Client: The target is CDGSH iron-sulfur domain-containing protein 1 from Trichinella: MPTFMDIARDFFIFVVGTCTGYLISKSTELGSKKEQLVNLSIEKESAKIVHSVDIEDIGELKAYCRCWRSKSFPFCDGSHTDHNINTGDNVGPLIVKRSP

The starting nanobody, numbered sequentially, is: DVQLVESGGGLVQAGGSLGLSCAASGTVSSFNVMGWYRQAPGKQREMVATSYDERTTEYADSAKGRFTISRDNAKNTVYLQMNSLKPEDTAVYYCNYYDLAGGPNVEEYWGQGTQVTVSS

Consultant: Every structure and change in binding discussed here is computed, not measured.

Client: In the nanobody, does Gly103 to Val with Pro104 to Ile weaken binding?

Consultant: Yes, the prediction says so. In CDR3, Gly103 grazes target Phe75 and Cys76, while Pro104 rests on Phe75 and hydrogen-bonds to Lys62 through backbone. The variant has no reliable pose; branched side chains may distort this turn. The starting design remains our template.

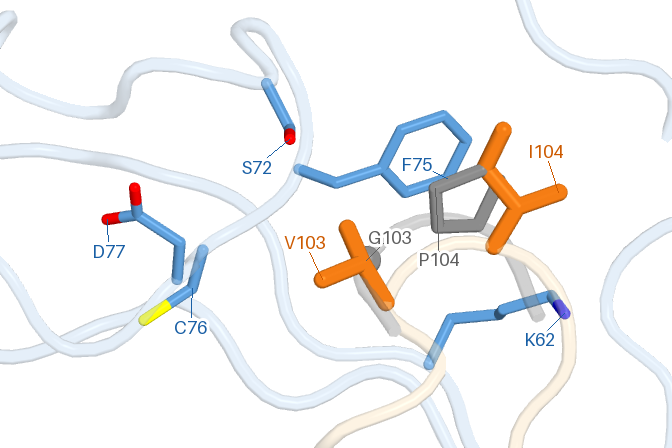
Gly103 to Val and Pro104 to Ile near target Lys62, Phe75 and Cys76, with old side chains gray, new ones orange and target residues blue. Dashes in these pictures mark polar contacts in a single prediction; a bond that most other predictions lack is treated as absent in the text.

Client: How does Tyr52 to Asn with Val106 to Phe change affinity?

Consultant: It probably lowers it sharply. CDR2's Tyr52 lies against target Ile95, and CDR3's Val106 against target Lys62. Placement becomes uncertain; Asn may supply too little nonpolar surface, or Phe too much bulk.

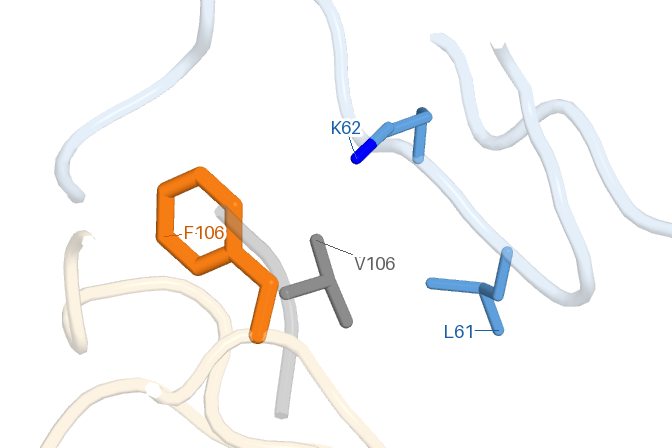
Val106 to Phe, overlaid on the template's pose, near target Leu61 and Lys62.

Client: Is Gly103 to Pro with Pro104 to His neutral for binding?

Consultant: No, it's predicted to be detrimental. No dependable pose emerges, and shifting the rigid proline could reshape the turn beside target Phe75.

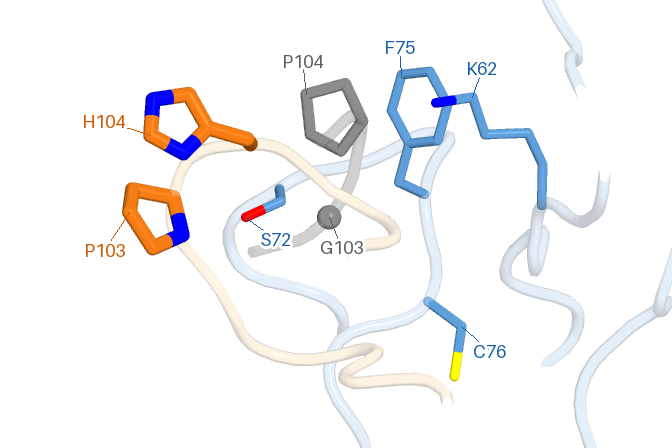
Gly103 to Pro and Pro104 to His, overlaid on the template's pose, near target Lys62 and Phe75.

Client: Is Tyr98 to Ile with Leu100 to Trp an improvement or a regression?

Consultant: A predicted regression. In CDR3, Tyr98 leans on target Leu61, and Leu100 brushes Leu61, Ala63 and Cys76. The new arrangement is unresolved, so either the lost ring or the added bulk could be responsible.

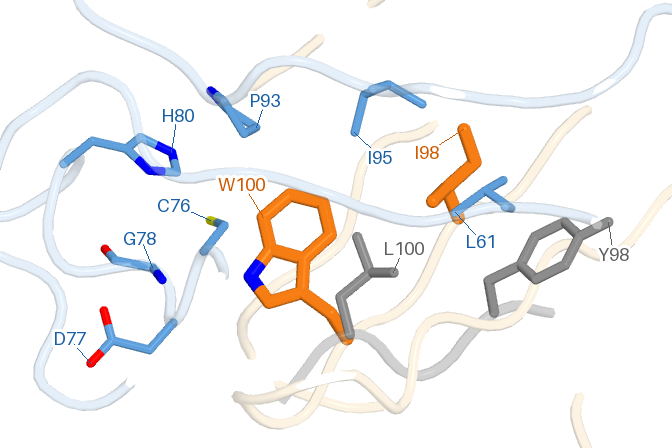
Tyr98 to Ile and Leu100 to Trp near target Leu61, Cys76 and Ile95.

Client: Does Pro104 to Leu with Glu108 to His weaken binding?

Consultant: Yes, greatly, as modelled. Pro104 engages target Lys62 and Phe75, whereas CDR3's Glu108 only skims target Glu60. That hints at position 104, but the variant cannot be placed with confidence.

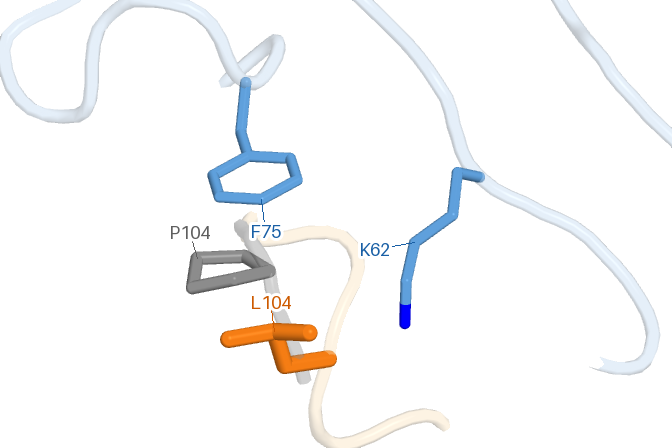
Pro104 to Leu near target Lys62 and Phe75.

Client: What does Phe31 to Ile with Val106 to Ile do to affinity?

Consultant: It probably lowers it. CDR1's Phe31 covers target Cys76, Asp77, Gly78 and His80. The pose turns doubtful, perhaps because Ile cannot replace a broad, flat ring.

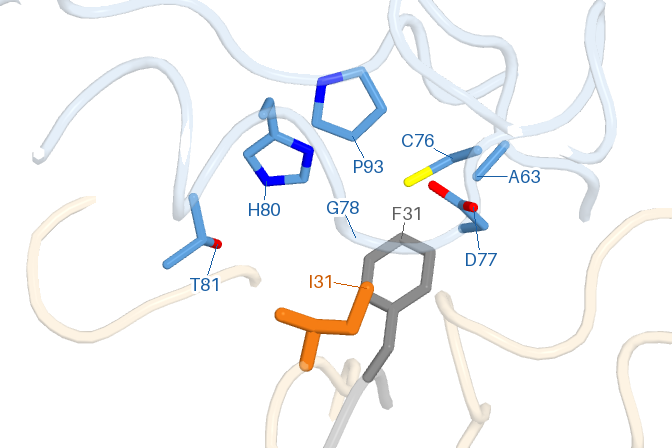
Phe31 to Ile near target Cys76, Asp77, Gly78 and His80.

Client: Are Gly103 to Asn, Asn105 to Gln and Val106 to Thr together neutral?

Consultant: No, they're computed to be detrimental. Binder residues 105 and 106 both meet target Lys62, the former faintly. Polar Thr may suit lysine's hydrocarbon stem less than Val does, though no firm pose supports this.

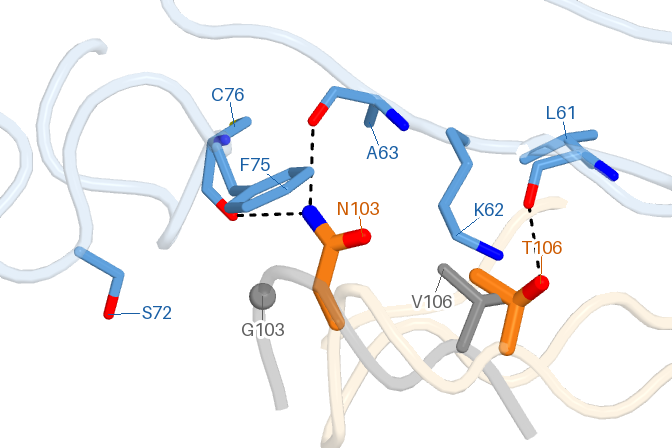
Gly103 to Asn and Val106 to Thr near target Lys62, Phe75 and Cys76.

Client: Does Tyr52 to Asn with Val106 to Ile improve on the template or regress?

Consultant: It's predicted to regress badly, with no settled pose. Both Asn52 variants fall steeply, suggesting that the ring against target Ile95 matters, although position 106 changes in both too.

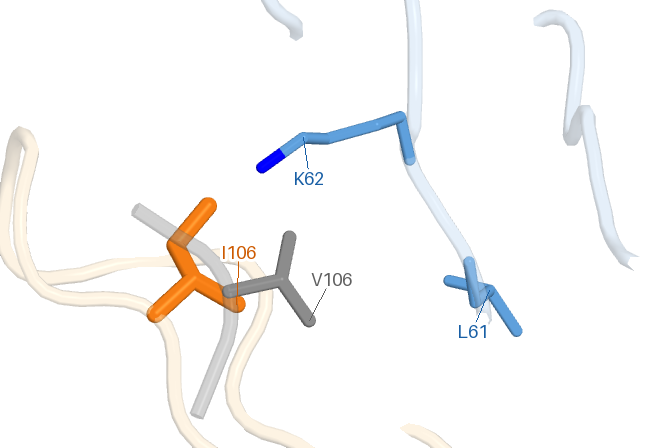
Val106 to Ile, overlaid on the template's pose, near target Leu61 and Lys62.

Client: Does Arg55 to Thr with Glu108 to Gln weaken binding?

Consultant: No, it's predicted to strengthen it, and this becomes the template. CDR2's position 55 makes no lasting contact either way, and Gln108 still skims target Glu60. Contacts don't explain the gain, though neutral Gln might relieve repulsion between two acids.

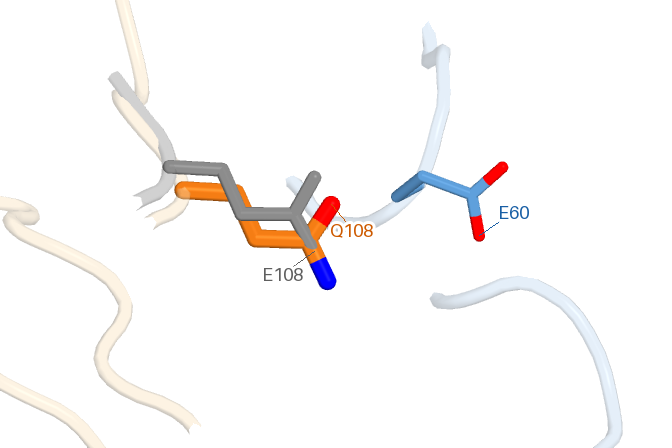
Glu108 to Gln near target Glu60.

Client: How does Ser30 to Arg with Pro104 to Glu affect affinity?

Consultant: It probably raises it, so both edits carry forward. CDR1's position 30 has no stable contact before or after. Glu104 keeps the backbone bond to target Lys62 and the packing on Phe75, so proline is not essential. Binder Tyr52 gains target Lys97, while binder Val106 loses a contact with target Leu61. The cause remains unclear.

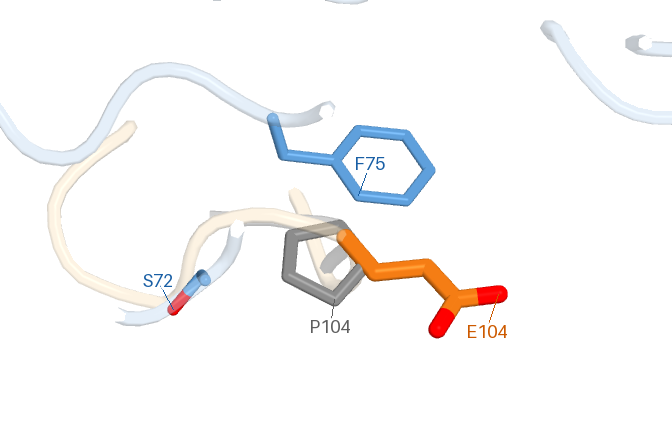
Pro104 to Glu near target Ser72 and Phe75.

Client: Is Tyr52 to Asp with Tyr98 to Ile a neutral change?

Consultant: No, it's predicted to be very harmful. The template's Tyr52 touches target Ile95 and Lys97, and its Tyr98 touches Glu60 and Leu61. Removing both rings plausibly strips away that packing, and no credible pose remains.

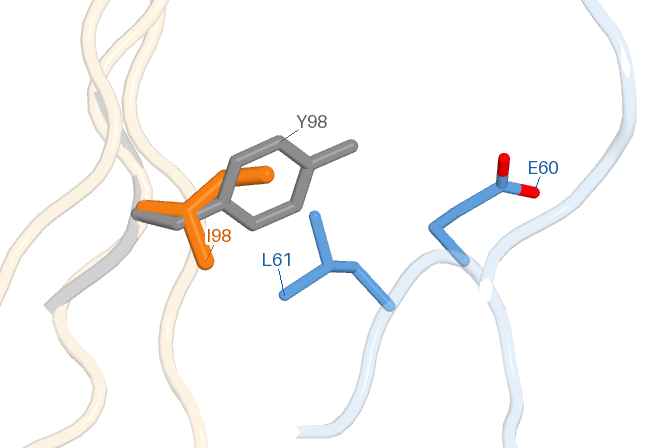
Tyr98 to Ile, overlaid on the template's pose, near target Glu60 and Leu61.

Client: Are Val33 to Phe, Leu100 to Trp and Val106 to Asn an improvement or a regression?

Consultant: A large computed regression, with placement unresolved. CDR1's Val33 has no steady partner, and Leu100 sits lightly by target Leu61 and Ala63. Two big rings may overcrowd the interface, while Asn gives up Val's nonpolar contact with target Lys62.

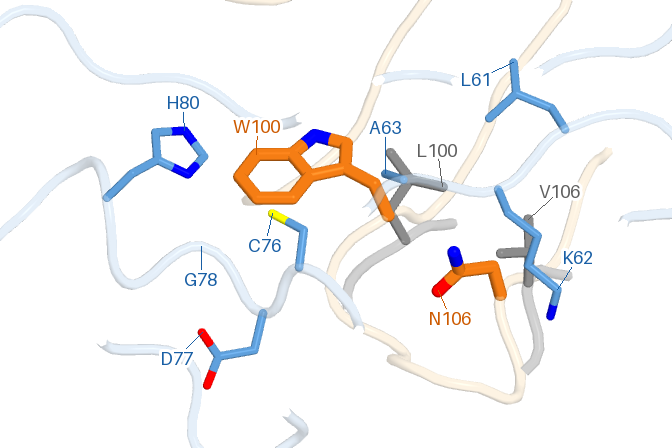
Leu100 to Trp and Val106 to Asn near target Leu61, Lys62 and Ala63.

Client: Does Phe31 to Tyr with Tyr98 to Trp weaken binding?

Consultant: No, modelled binding strengthens, giving a new template. Tyr31 keeps target His80 and reaches Pro93, leaving Cys76, Asp77 and Gly78. Binder Arg30 now lies on target Gly78 and holds Asp77 by a salt bridge and a hydrogen bond to its backbone. Trp98 retains target Glu60 and Leu61. These gains apparently outweigh binder Tyr52 and Val106 losing target Lys97 and Lys62, respectively, but neither edit alone can be credited.

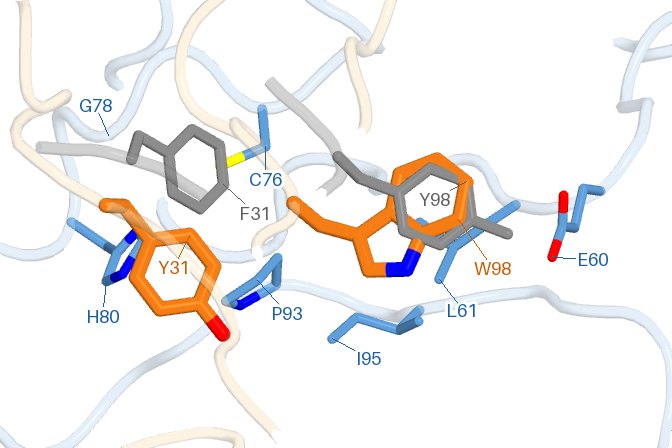
Phe31 to Tyr and Tyr98 to Trp near target Glu60, Leu61, His80 and Pro93.

Client: How does Val33 to Ile with Leu100 to Val change affinity?

Consultant: It probably leaves it unchanged, so the template stays. The longer Ile33 firms up a faint contact with target Ile95, while the shorter Val100 keeps Ala63 but gives up Leu61 and Ile95. Binder Arg30 adds a hydrogen bond to target Ser79. Gains and losses seem to cancel.

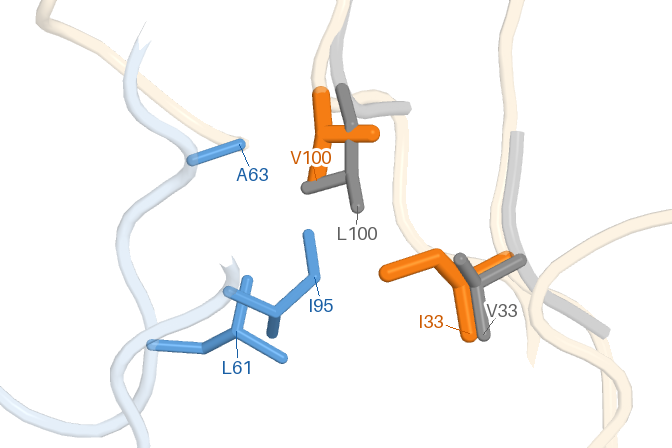
Val33 to Ile and Leu100 to Val near target Leu61, Ala63 and Ile95.

Client: Are Arg30 to Gly, Leu100 to Lys and Gly102 to Leu neutral overall?

Consultant: No, they're expected to be severely detrimental, and the pose is uncertain. Gly30 cannot replace Arg's salt bridges to target Asp77 and Asp82. Lys100 would bring charge to the greasy patch of target Leu61, Ala63 and Ile95, and Leu102 adds bulk beside target Cys76.

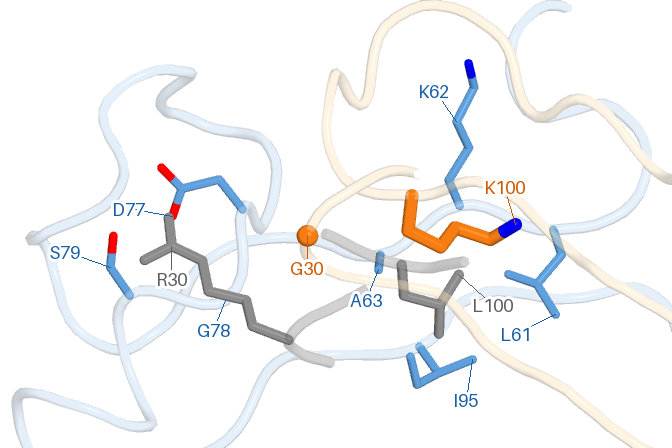
Arg30 to Gly and Leu100 to Lys near target Leu61, Asp77 and Ile95.

Client: Do Val33 to Trp, Glu58 to Asp and Asn105 to Asp make an improvement or a regression?

Consultant: A steep predicted regression, without a trustworthy pose. Trp may be too large beside target Ile95, and Asp too short to preserve the salt bridge from CDR2's Glu58 to target Lys97. The template's Asn105 has no regular partner to lose.

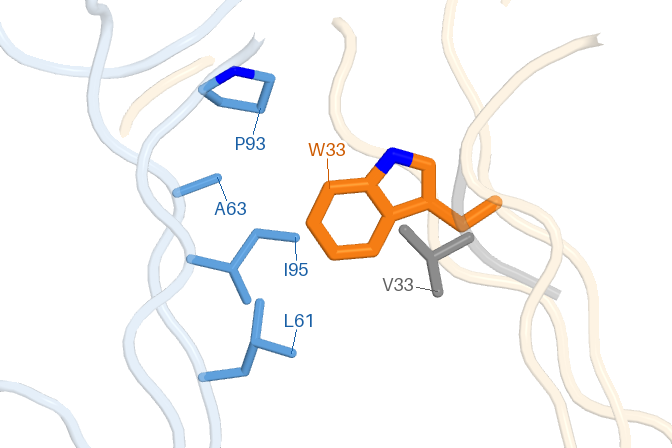
Val33 to Trp near target Leu61, Ala63 and Ile95.

Client: Do Arg30 to Pro, Glu58 to Arg and Gly103 to Pro weaken binding?

Consultant: Yes, drastically, by prediction. No convincing pose forms. The edits remove the partners of target Asp77 and Asp82, set a positive charge facing Lys97, and may disturb Gly103's backbone bond with target Cys76, since proline lacks an amide hydrogen.

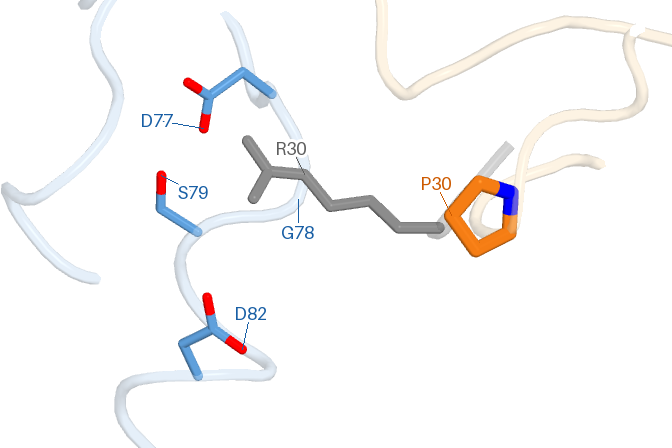
Arg30 to Pro near target Asp77, Ser79 and Asp82.

Client: What happens to affinity with Val33 to Ile, Leu100 to Val and Gly103 to Met?

Consultant: It probably rises, and this becomes the template. Ile33 now packs against target Leu61 and Ile95, and Val100 moves to Cys76. Met103 loses glycine's backbone bond to Cys76 and merely grazes Phe75. Binder Arg30, Tyr31 and Tyr52 gain target Ser79, Cys76 and Lys97, respectively. The first two edits were neutral by themselves, so Met103 makes the difference in this setting, perhaps by reseating the loop.

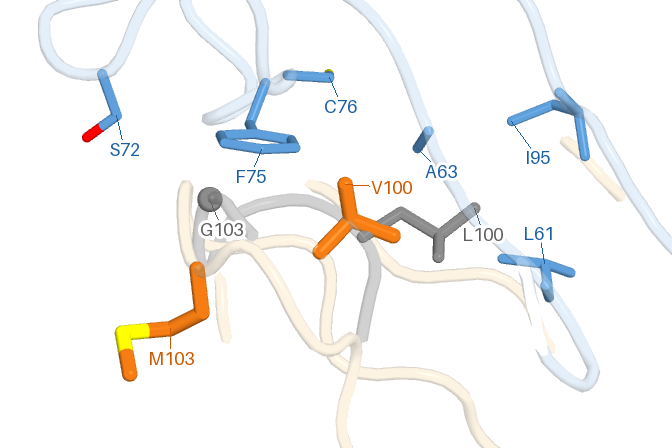
Leu100 to Val and Gly103 to Met near target Leu61, Phe75 and Cys76.

Client: Is Glu58 to Trp with Glu104 to Ile neutral?

Consultant: No, it's predicted to be highly detrimental, so the template stands. Trp cannot form a salt bridge with target Lys97, and Ile may strain the turn that meets target Lys62 and Phe75. The variant's placement is unreliable.

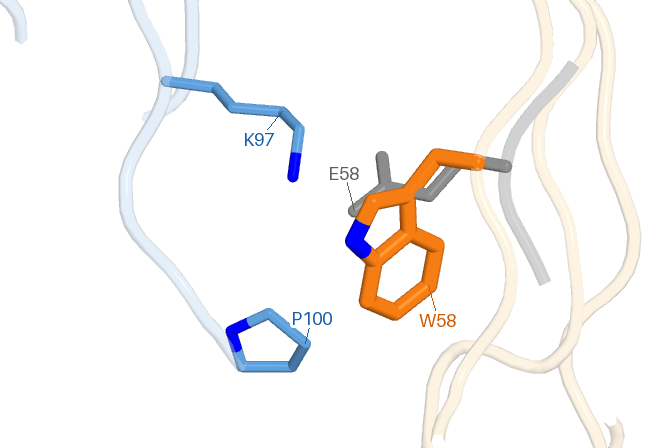
Glu58 to Trp near target Lys97 and Pro100.

Client: Which design comes out best?

Consultant: The one from the Met103 round, with a confidently modelled interface and far better predicted binding than the start: DVQLVESGGGLVQAGGSLGLSCAASGTVSRYNIMGWYRQAPGKQREMVATSYDETTTEYADSAKGRFTISRDNAKNTVYLQMNSLKPEDTAVYYCNYWDVAGMENVEQYWGQGTQVTVSS

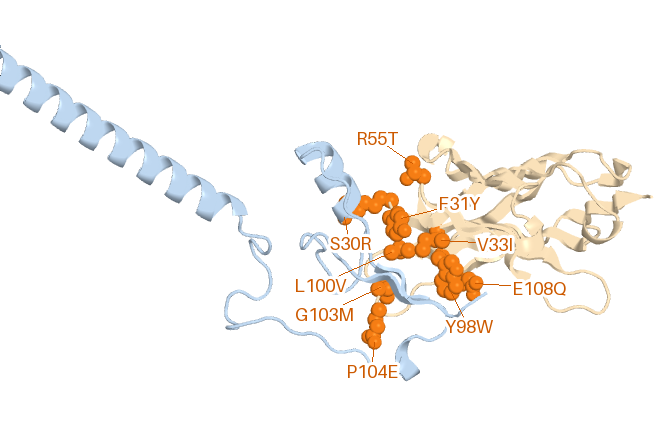
The final complex, with the target pale blue, the binder pale orange and side chains changed from the start as orange spheres.

Client: What does this target want from a binder?

Consultant: The predictions favor a nonpolar center flanked by complementary charges. On the binder, that means Arg30 facing target Asp77 and Asp82, and Glu58 facing Lys97. Aromatic rings suit binder position 31 against target His80 and Pro93, 52 against Ile95 and Lys97, and 98 against Glu60 and Leu61. Modest aliphatic side chains at binder positions 33, 100 and 106 cover target Leu61, Ile95 and Cys76, while framework Met47 rests on target Pro100.

The favored CDR3 turn carries Met103 and Glu104, with backbone bonds from binder Gly102 to target Ser72 and Cys76 and from Glu104 to Lys62. Binder Asn105 also hydrogen-bonds to that lysine.

The predictions discourage large rings at binder positions 33 and 100, proline at 103, losing the rings at 31, 52 or 98, and breaking the salt bridges. Because the edits come in combinations, these single-position preferences remain inferences.